# Editing a minibinder against a RelE/ParE family toxin

The target was a bacterial toxin of the RelE/ParE family, part of a type II toxin-antitoxin system. Its site combined a hydrophobic patch on its helices, charged residues around that patch, and a neighbouring strand.

Target sequence: MVQVHISRPAEADLEHIFAVSLERWGEDGRARYLALVKAAFHAIASDPKGPTTRDRSALLAGTRSLHLRHVPGDHRVRDPVHVIFYRAGRASVEIVRVLHERMDPGDHLPRPSSRRRARRR

Starting minibinder, 84 residues: SKAERFKRFVRSLLKSMGIADDDIVLMLTLLAFVIDAMILAGSFDKEKILEFVKKGLKVIFPDPEKKRERIYKRFEEDLDKGLQ

Predicted complex (target, then binder):
Amino acid sequence: MVQVHISRPAEADLEHIFAVSLERWGEDGRARYLALVKAAFHAIASDPKGPTTRDRSALLAGTRSLHLRHVPGDHRVRDPVHVIFYRAGRASVEIVRVLHERMDPGDHLPRPSSRRRARRR
Amino acid sequence: SKAERFKRFVRSLLKSMGIADDDIVLMLTLLAFVIDAMILAGSFDKEKILEFVKKGLKVIFPDPEKKRERIYKRFEEDLDKGLQ
Repeated sequence: MVQVHISRPAEADLEHIFAVSLERWGEDGRARYLALVKAAFHAIASDPKGPTTRDRSALLAGTRSLHLRHVPGDHRVRDPVHVIFYRAGRASVEIVRVLHERMDPGDHLPRPSSRRRARRR
Repeated sequence: SKAERFKRFVRSLLKSMGIADDDIVLMLTLLAFVIDAMILAGSFDKEKILEFVKKGLKVIFPDPEKKRERIYKRFEEDLDKGLQ
């Protein structure tokens, strides 16, 4: 069974998402959205390259995504809008980011670099 | 900060009970609202914290009830330490 690890940026993404869901939909709505996210992590761990996942290597090598709308089951969430970005290893999956579907993932994923960039003042 | 100390308490407690990393993170995200509210109020309402812990455990660990009860008991016993 593949372990799931959450990166610090993804943890911050989730904190924001659940703060918004609590504000808009109350405790019950947040609980349903959290259960959906947990189900998504399970689905990724069970089949990291499954047919509902997308290859995102063009954005960041080894990266895939799963849109929450494709998570099976009756999670009672109408129109989920987040996409989970992850990397799959042999023994584990790392959740890299959890982004709103309208965000440009190229602006929010760690960028591949063939050399370091000097920080500009 | 008080928030970071509480997060470390929760992470340490759940890890000591063998809880998986993704479940620990999800629990931390559920408790973030309570932590922020306590900071704004300038005080910690222990009973309210335990109420949110109980609700979060039911979402994350719907079965078995015995597992939720064991985790809840540990929170109840050690919460004062986590709020320092």

The binder's second helix lay across target L14, F18, L34 and F41. Its first helix faced target E11 and E15, and its third reached E27 and A31. However believable they look, all the structures and binding effects here were computed, not measured. Each round was compared with the parent, meaning the best design up to that point.

## Round 1: F52Q

F52Q ranked far better than the start and became the parent. On the binder's third helix, phenylalanine had rested against target E27, whereas glutamine only brushed E27 and R30. A polar amide probably suited this charged rim better than an aromatic ring did.

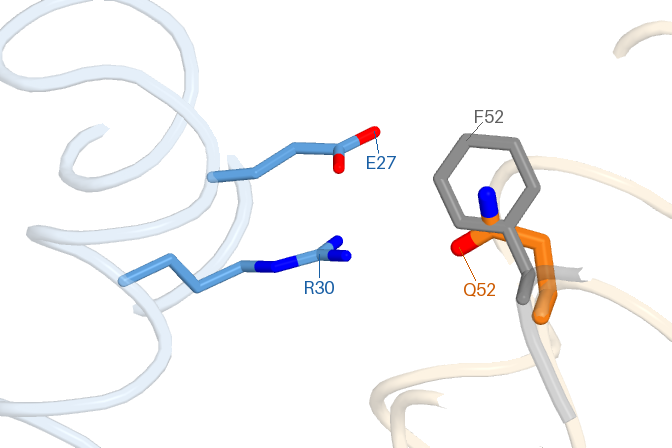
F52Q beside target E27 and R30, with the old side chain gray, the new one orange and target residues blue. Throughout, dashed lines are the polar contacts of just the one model drawn; only those that persist from model to model count as bonds in the text.

## Round 2: L26F

L26F scored below the parent and was dropped. Leucine, on the second helix, had nestled against target F18, L34, K38 and F41. Phenylalanine kept those neighbours and reached V37, but binder D36 now sat close to the similarly charged target E15. That repulsion may have offset the added packing.

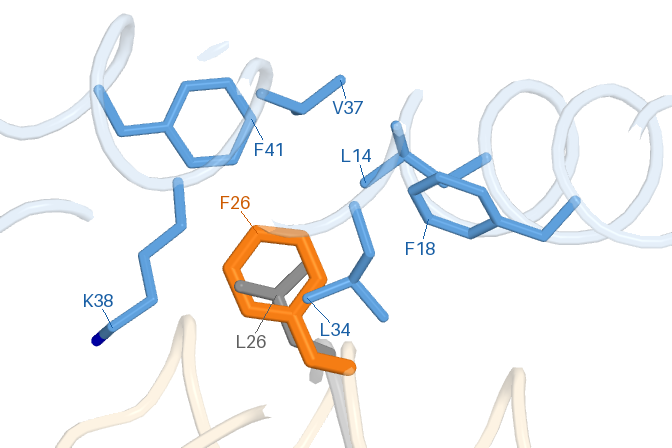
L26F among target L14, F18, L34, V37, K38 and F41.

## Round 3: R11A and L26K

Together, R11A and L26K ranked far worse and were discarded. No reliable pose emerged, leaving only the old contacts to reason from. Alanine could not keep the salt bridge from R11, on the binder's first helix, to target E11, and lysine would have brought a charge into the hydrophobic patch, beside target K38. Either could have contributed.

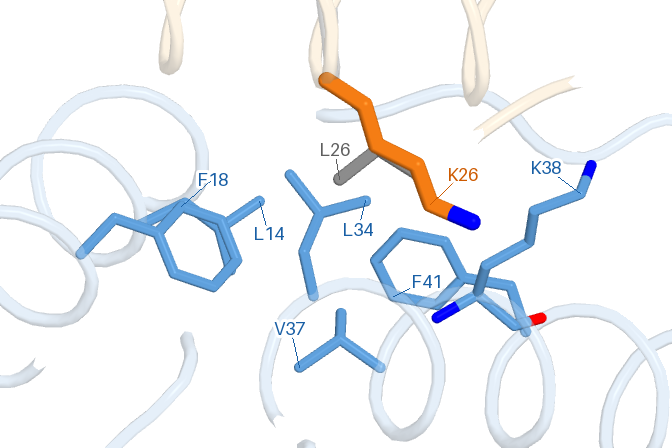
L26K laid onto the parent's pose, near target F18, L34, K38 and F41.

## Round 4: L26M and F33M

The combination of L26M and F33M was predicted to be very harmful, so the parent stayed. Binder M26 retained leucine's contacts and added target V37. Farther along the second helix, F33 had only grazed target R30 in this parent, while M33 lay against A19 and L22. These contacts did not explain the drop.

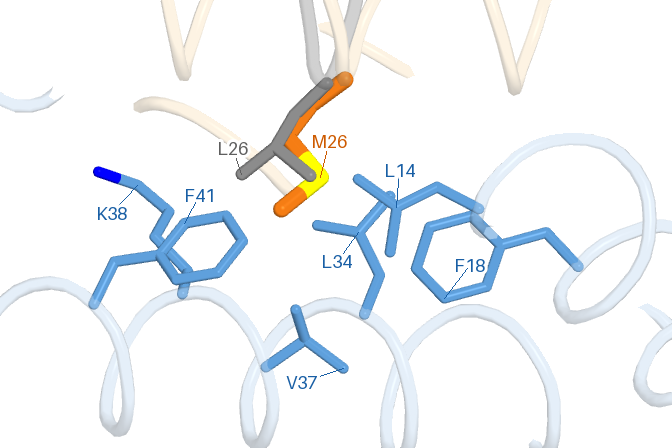
L26M with target F18, L34, V37, K38 and F41.

## Round 5: L30W and F33P

With L30W and F33P, the design ranked better, and both edits were carried forward. In the second helix, tryptophan preserved leucine's packing against target R30 and L34 and the backbone hydrogen bond to R30, while extending to E27 and A31. Proline settled against target L22. The broad indole plausibly covered the target helix more fully, and proline was tolerated despite its tendency to disrupt helices, but neither edit was tested alone.

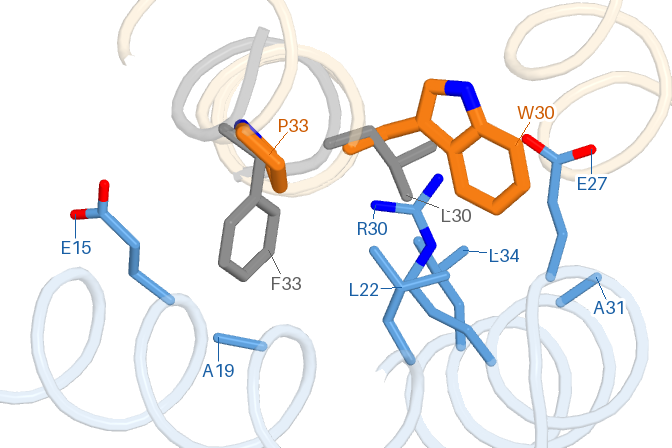
L30W and F33P facing target L22, E27, R30, A31 and L34.

## Round 6: V25Y

V25Y scored far below the parent and was rejected. Valine, on the second helix, had fitted against target I6 and E11. Tyrosine also reached L14 and hydrogen-bonded to the E11 backbone, but binder K7 and R11 lost their salt bridges to target E15 and E11, respectively. The bulky ring may have crowded the first helix away from its partners.

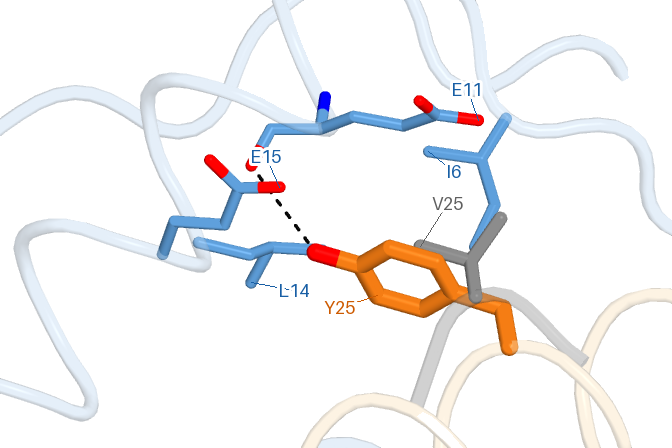
V25Y next to target I6, E11, L14 and E15.

## Round 7: T29N and W30S

T29N with W30S ranked far worse, and neither was kept. Binder T29 had sat against target L14, E15 and F18, while W30 covered the stretch from E27 to L34. The variant adopted a different pose, in which asparagine skimmed target L22 and serine found no lasting partner. Making both positions more polar probably removed packing that held the second helix in place.

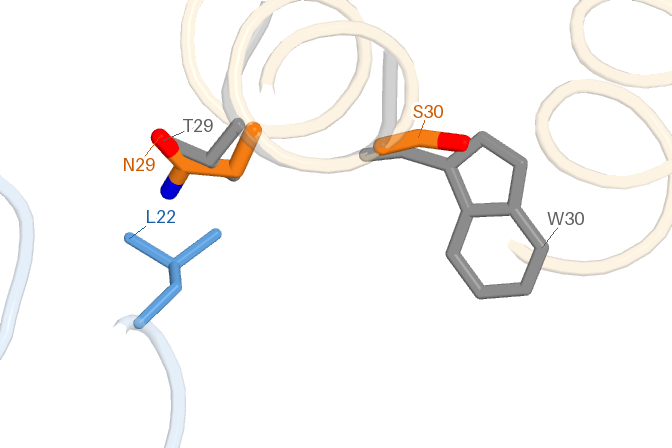
T29N and W30S near target L22, with the old binder laid onto the new pose.

## Round 8: A3K and L26F

Pairing A3K with L26F was predicted to be helpful, and this variant became the parent. On the first helix, alanine had made no stable target contact. Lysine formed a salt bridge with target E15, and binder K7 switched from E15 to E11. F26 again added target V37 to leucine's contacts.

Since L26F alone had ranked worse in round 2, it was tempting to credit the lysine. However, the parent had also acquired W30 and P33 since then, so the contributions could not be separated.

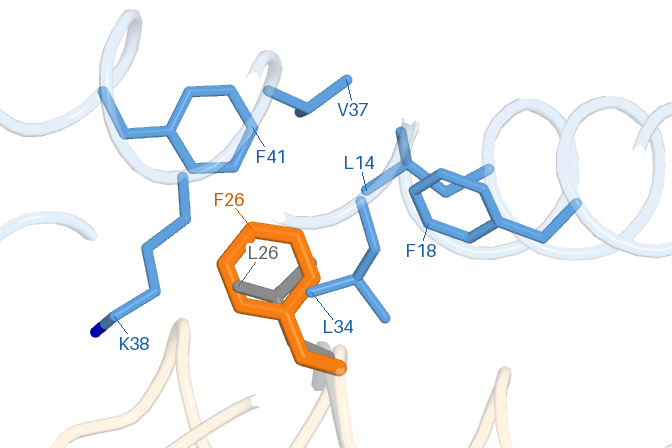
L26F surrounded by target L14, F18, L34, V37, K38 and F41.

## Round 9: D22G

D22G was predicted to be harmless, ranking about level with the parent, and was not adopted. Aspartate, early in the second helix, had leaned on V4 and I6 of the target strand, which glycine hardly reached. That packing apparently contributed little.

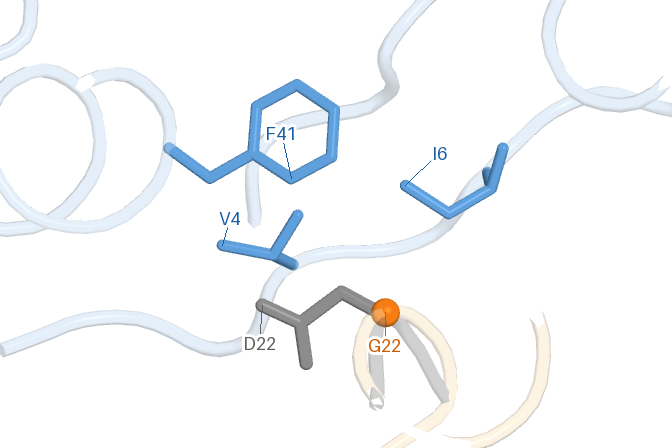
D22G beside target V4, I6 and F41.

## Round 10: D22I and L28T

The variant carrying D22I and L28T scored far below the parent and was set aside. The pose shifted, and I22 entered the patch around target F18, L34 and F41. Binder position 28, on the same helix, traded a glancing contact with target E11 for one with E15. Binder K3 lost its salt bridge, K7 returned to target E15, and V25 left target I6. Isoleucine may have drawn the helix out of register by competing for the hydrophobic patch, though its effect was not isolated.

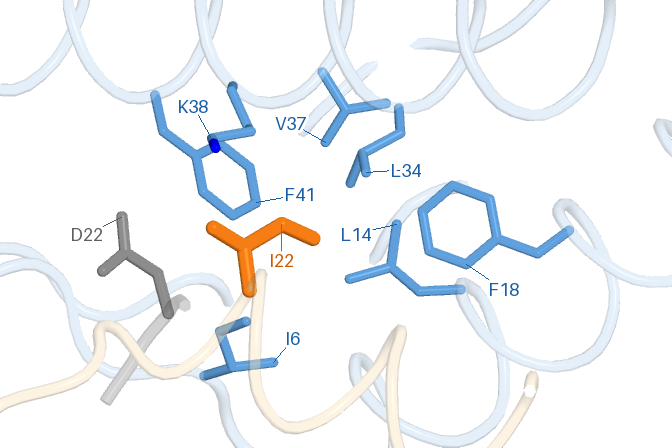
D22I with target I6, L14, F18, L34, V37, K38 and F41.

## Round 11: F26R

F26R ranked far worse and went no further. Phenylalanine had occupied the patch formed by target F18, L34, V37, K38 and F41. Arginine held no consistent contact, and the binder took a different pose. Burying a positive charge among hydrophobic residues and beside a lysine was probably too costly, in keeping with round 3.

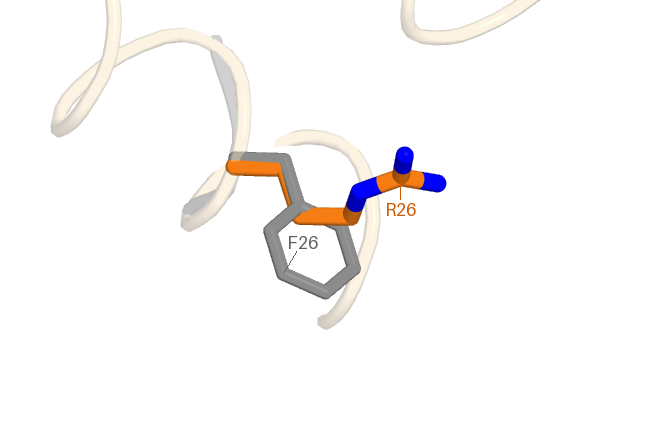
F26R with the old binder laid onto the new pose, where no target residue was near enough to draw.

## Round 12: F26W

F26W was predicted to be harmful, so phenylalanine stayed. Tryptophan kept the same neighbours and added target L14, but binder D21 lost its hydrogen bond to the target I6 backbone, and binder T29 came off target E15. The larger ring seemed to fit only at the expense of nearby contacts.

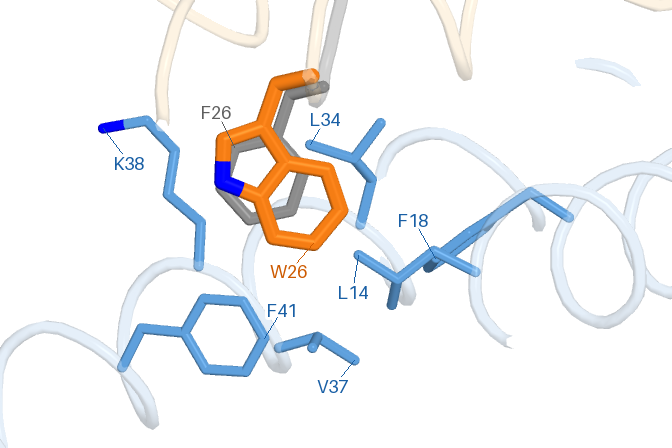
F26W among target L14, F18, L34, V37, K38 and F41.

## Round 13: L28R and P33K

L28R plus P33K scored about the same as the parent, which was retained. Arginine turned a marginal contact with target E11 into a salt bridge, while lysine kept proline's packing on L22 and paired with target E23. Meanwhile, binder R11 lost both its bridge to E11 and its unfavourable closeness to target R8, and binder D21 moved its hydrogen bond from target I6 to H5. The gains and losses may simply have cancelled.

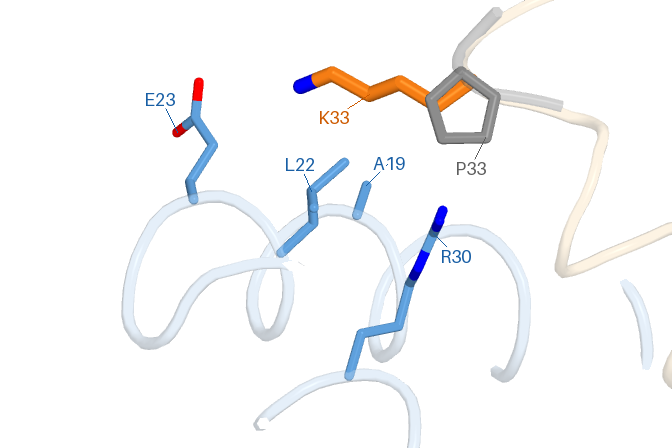
P33K near target A19, L22, E23 and R30.

## Round 14: K55L and I60W

K55L and I60W, both on the third helix, ranked far worse and were not kept. Isoleucine had scarcely met target L34 and K38, whereas W60 packed against L34 and made a backbone hydrogen bond with K38. Leucine gave up the salt bridge to target E27, and a hydrogen bond that binder Q52 made to E27 in the parent also vanished. Leaving that glutamate without these partners was a plausible cost, although tryptophan's bulk could also have mattered.

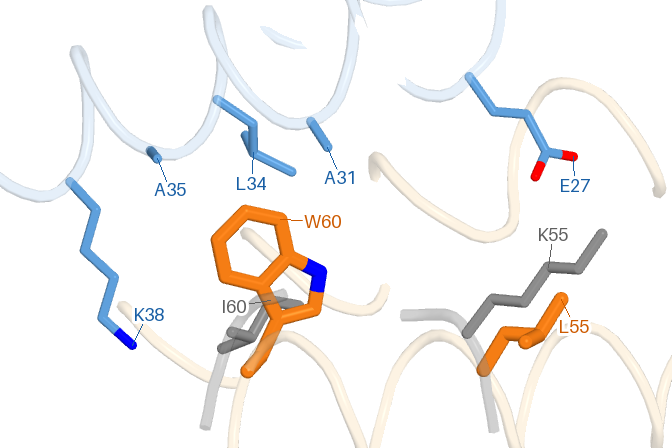
K55L and I60W opposite target E27, A31, L34, A35 and K38.

## Round 15: R11V and F26L

Combining R11V with F26L scored below the parent, and both were dropped. Valine removed the repulsion from target R8, but also the salt bridge to E11. Leucine no longer reached target V37, and binder D21 lost its hydrogen bond to the I6 backbone. New packing between binder I60 and target L34 apparently did not compensate, and the blame could not be assigned to either edit.

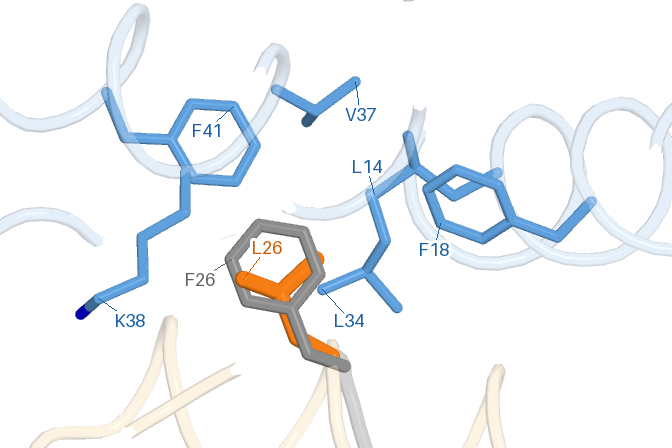
F26L with target L14, F18, L34, V37, K38 and F41.

## Round 16: V25L

V25L ranked worse, leaving the parent unchanged. Leucine touched target I6 and E11 just as valine had, yet the hydrogen bond from binder D21 to the I6 backbone disappeared. Together with V25Y, this suggested little room for anything larger than valine.

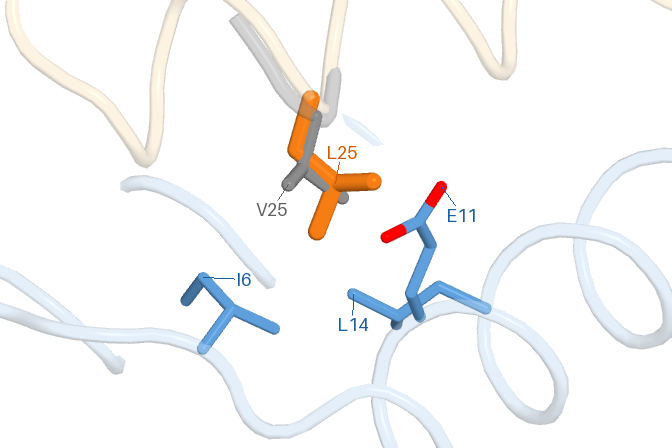
V25L beside target I6, E11 and L14.

## The final design

The best design overall came from round 8. It carried A3K, L26F, L30W, F33P and F52Q, ranked far better than the start, and had a confidently predicted interface.

Final sequence: SKKERFKRFVRSLLKSMGIADDDIVFMLTWLAPVIDAMILAGSFDKEKILEQVKKGLKVIFPDPEKKRERIYKRFEEDLDKGLQ

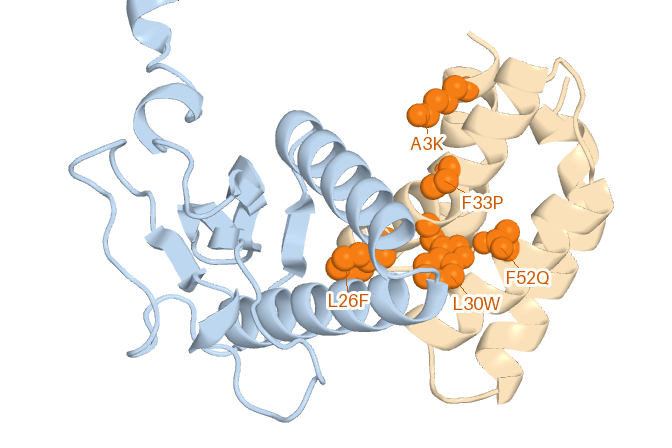
The final complex, with the target pale blue, the binder pale orange and side chains that differ from the start as orange spheres.

## What this target wants from a binder

The predictions favored a second helix with an uncharged central face: F26 in the patch around target F18, L34 and F41, a compact V25 against I6, T29 against L14 and F18, and W30 across R30, A31 and L34. Leucine was also workable at binder position 26 and outranked phenylalanine in an earlier parent. Position 33 appeared more permissive, and position 22 tolerated glycine.

Around that core, the favored designs offered polar partners: binder K3, K7 and R11 for target E15 and E11, binder Q52 and K55 for E27, D23 for target K38, and D21 for the I6 backbone.

The predictions disfavored a positive charge or tryptophan at binder position 26, larger residues at 25, and phenylalanine at 52. Paired edits also argued for caution about making 29 and 30 more polar, making 22 hydrophobic, or removing the charge at 55. Extra packing often failed to help when established salt bridges or hydrogen bonds were lost along with it.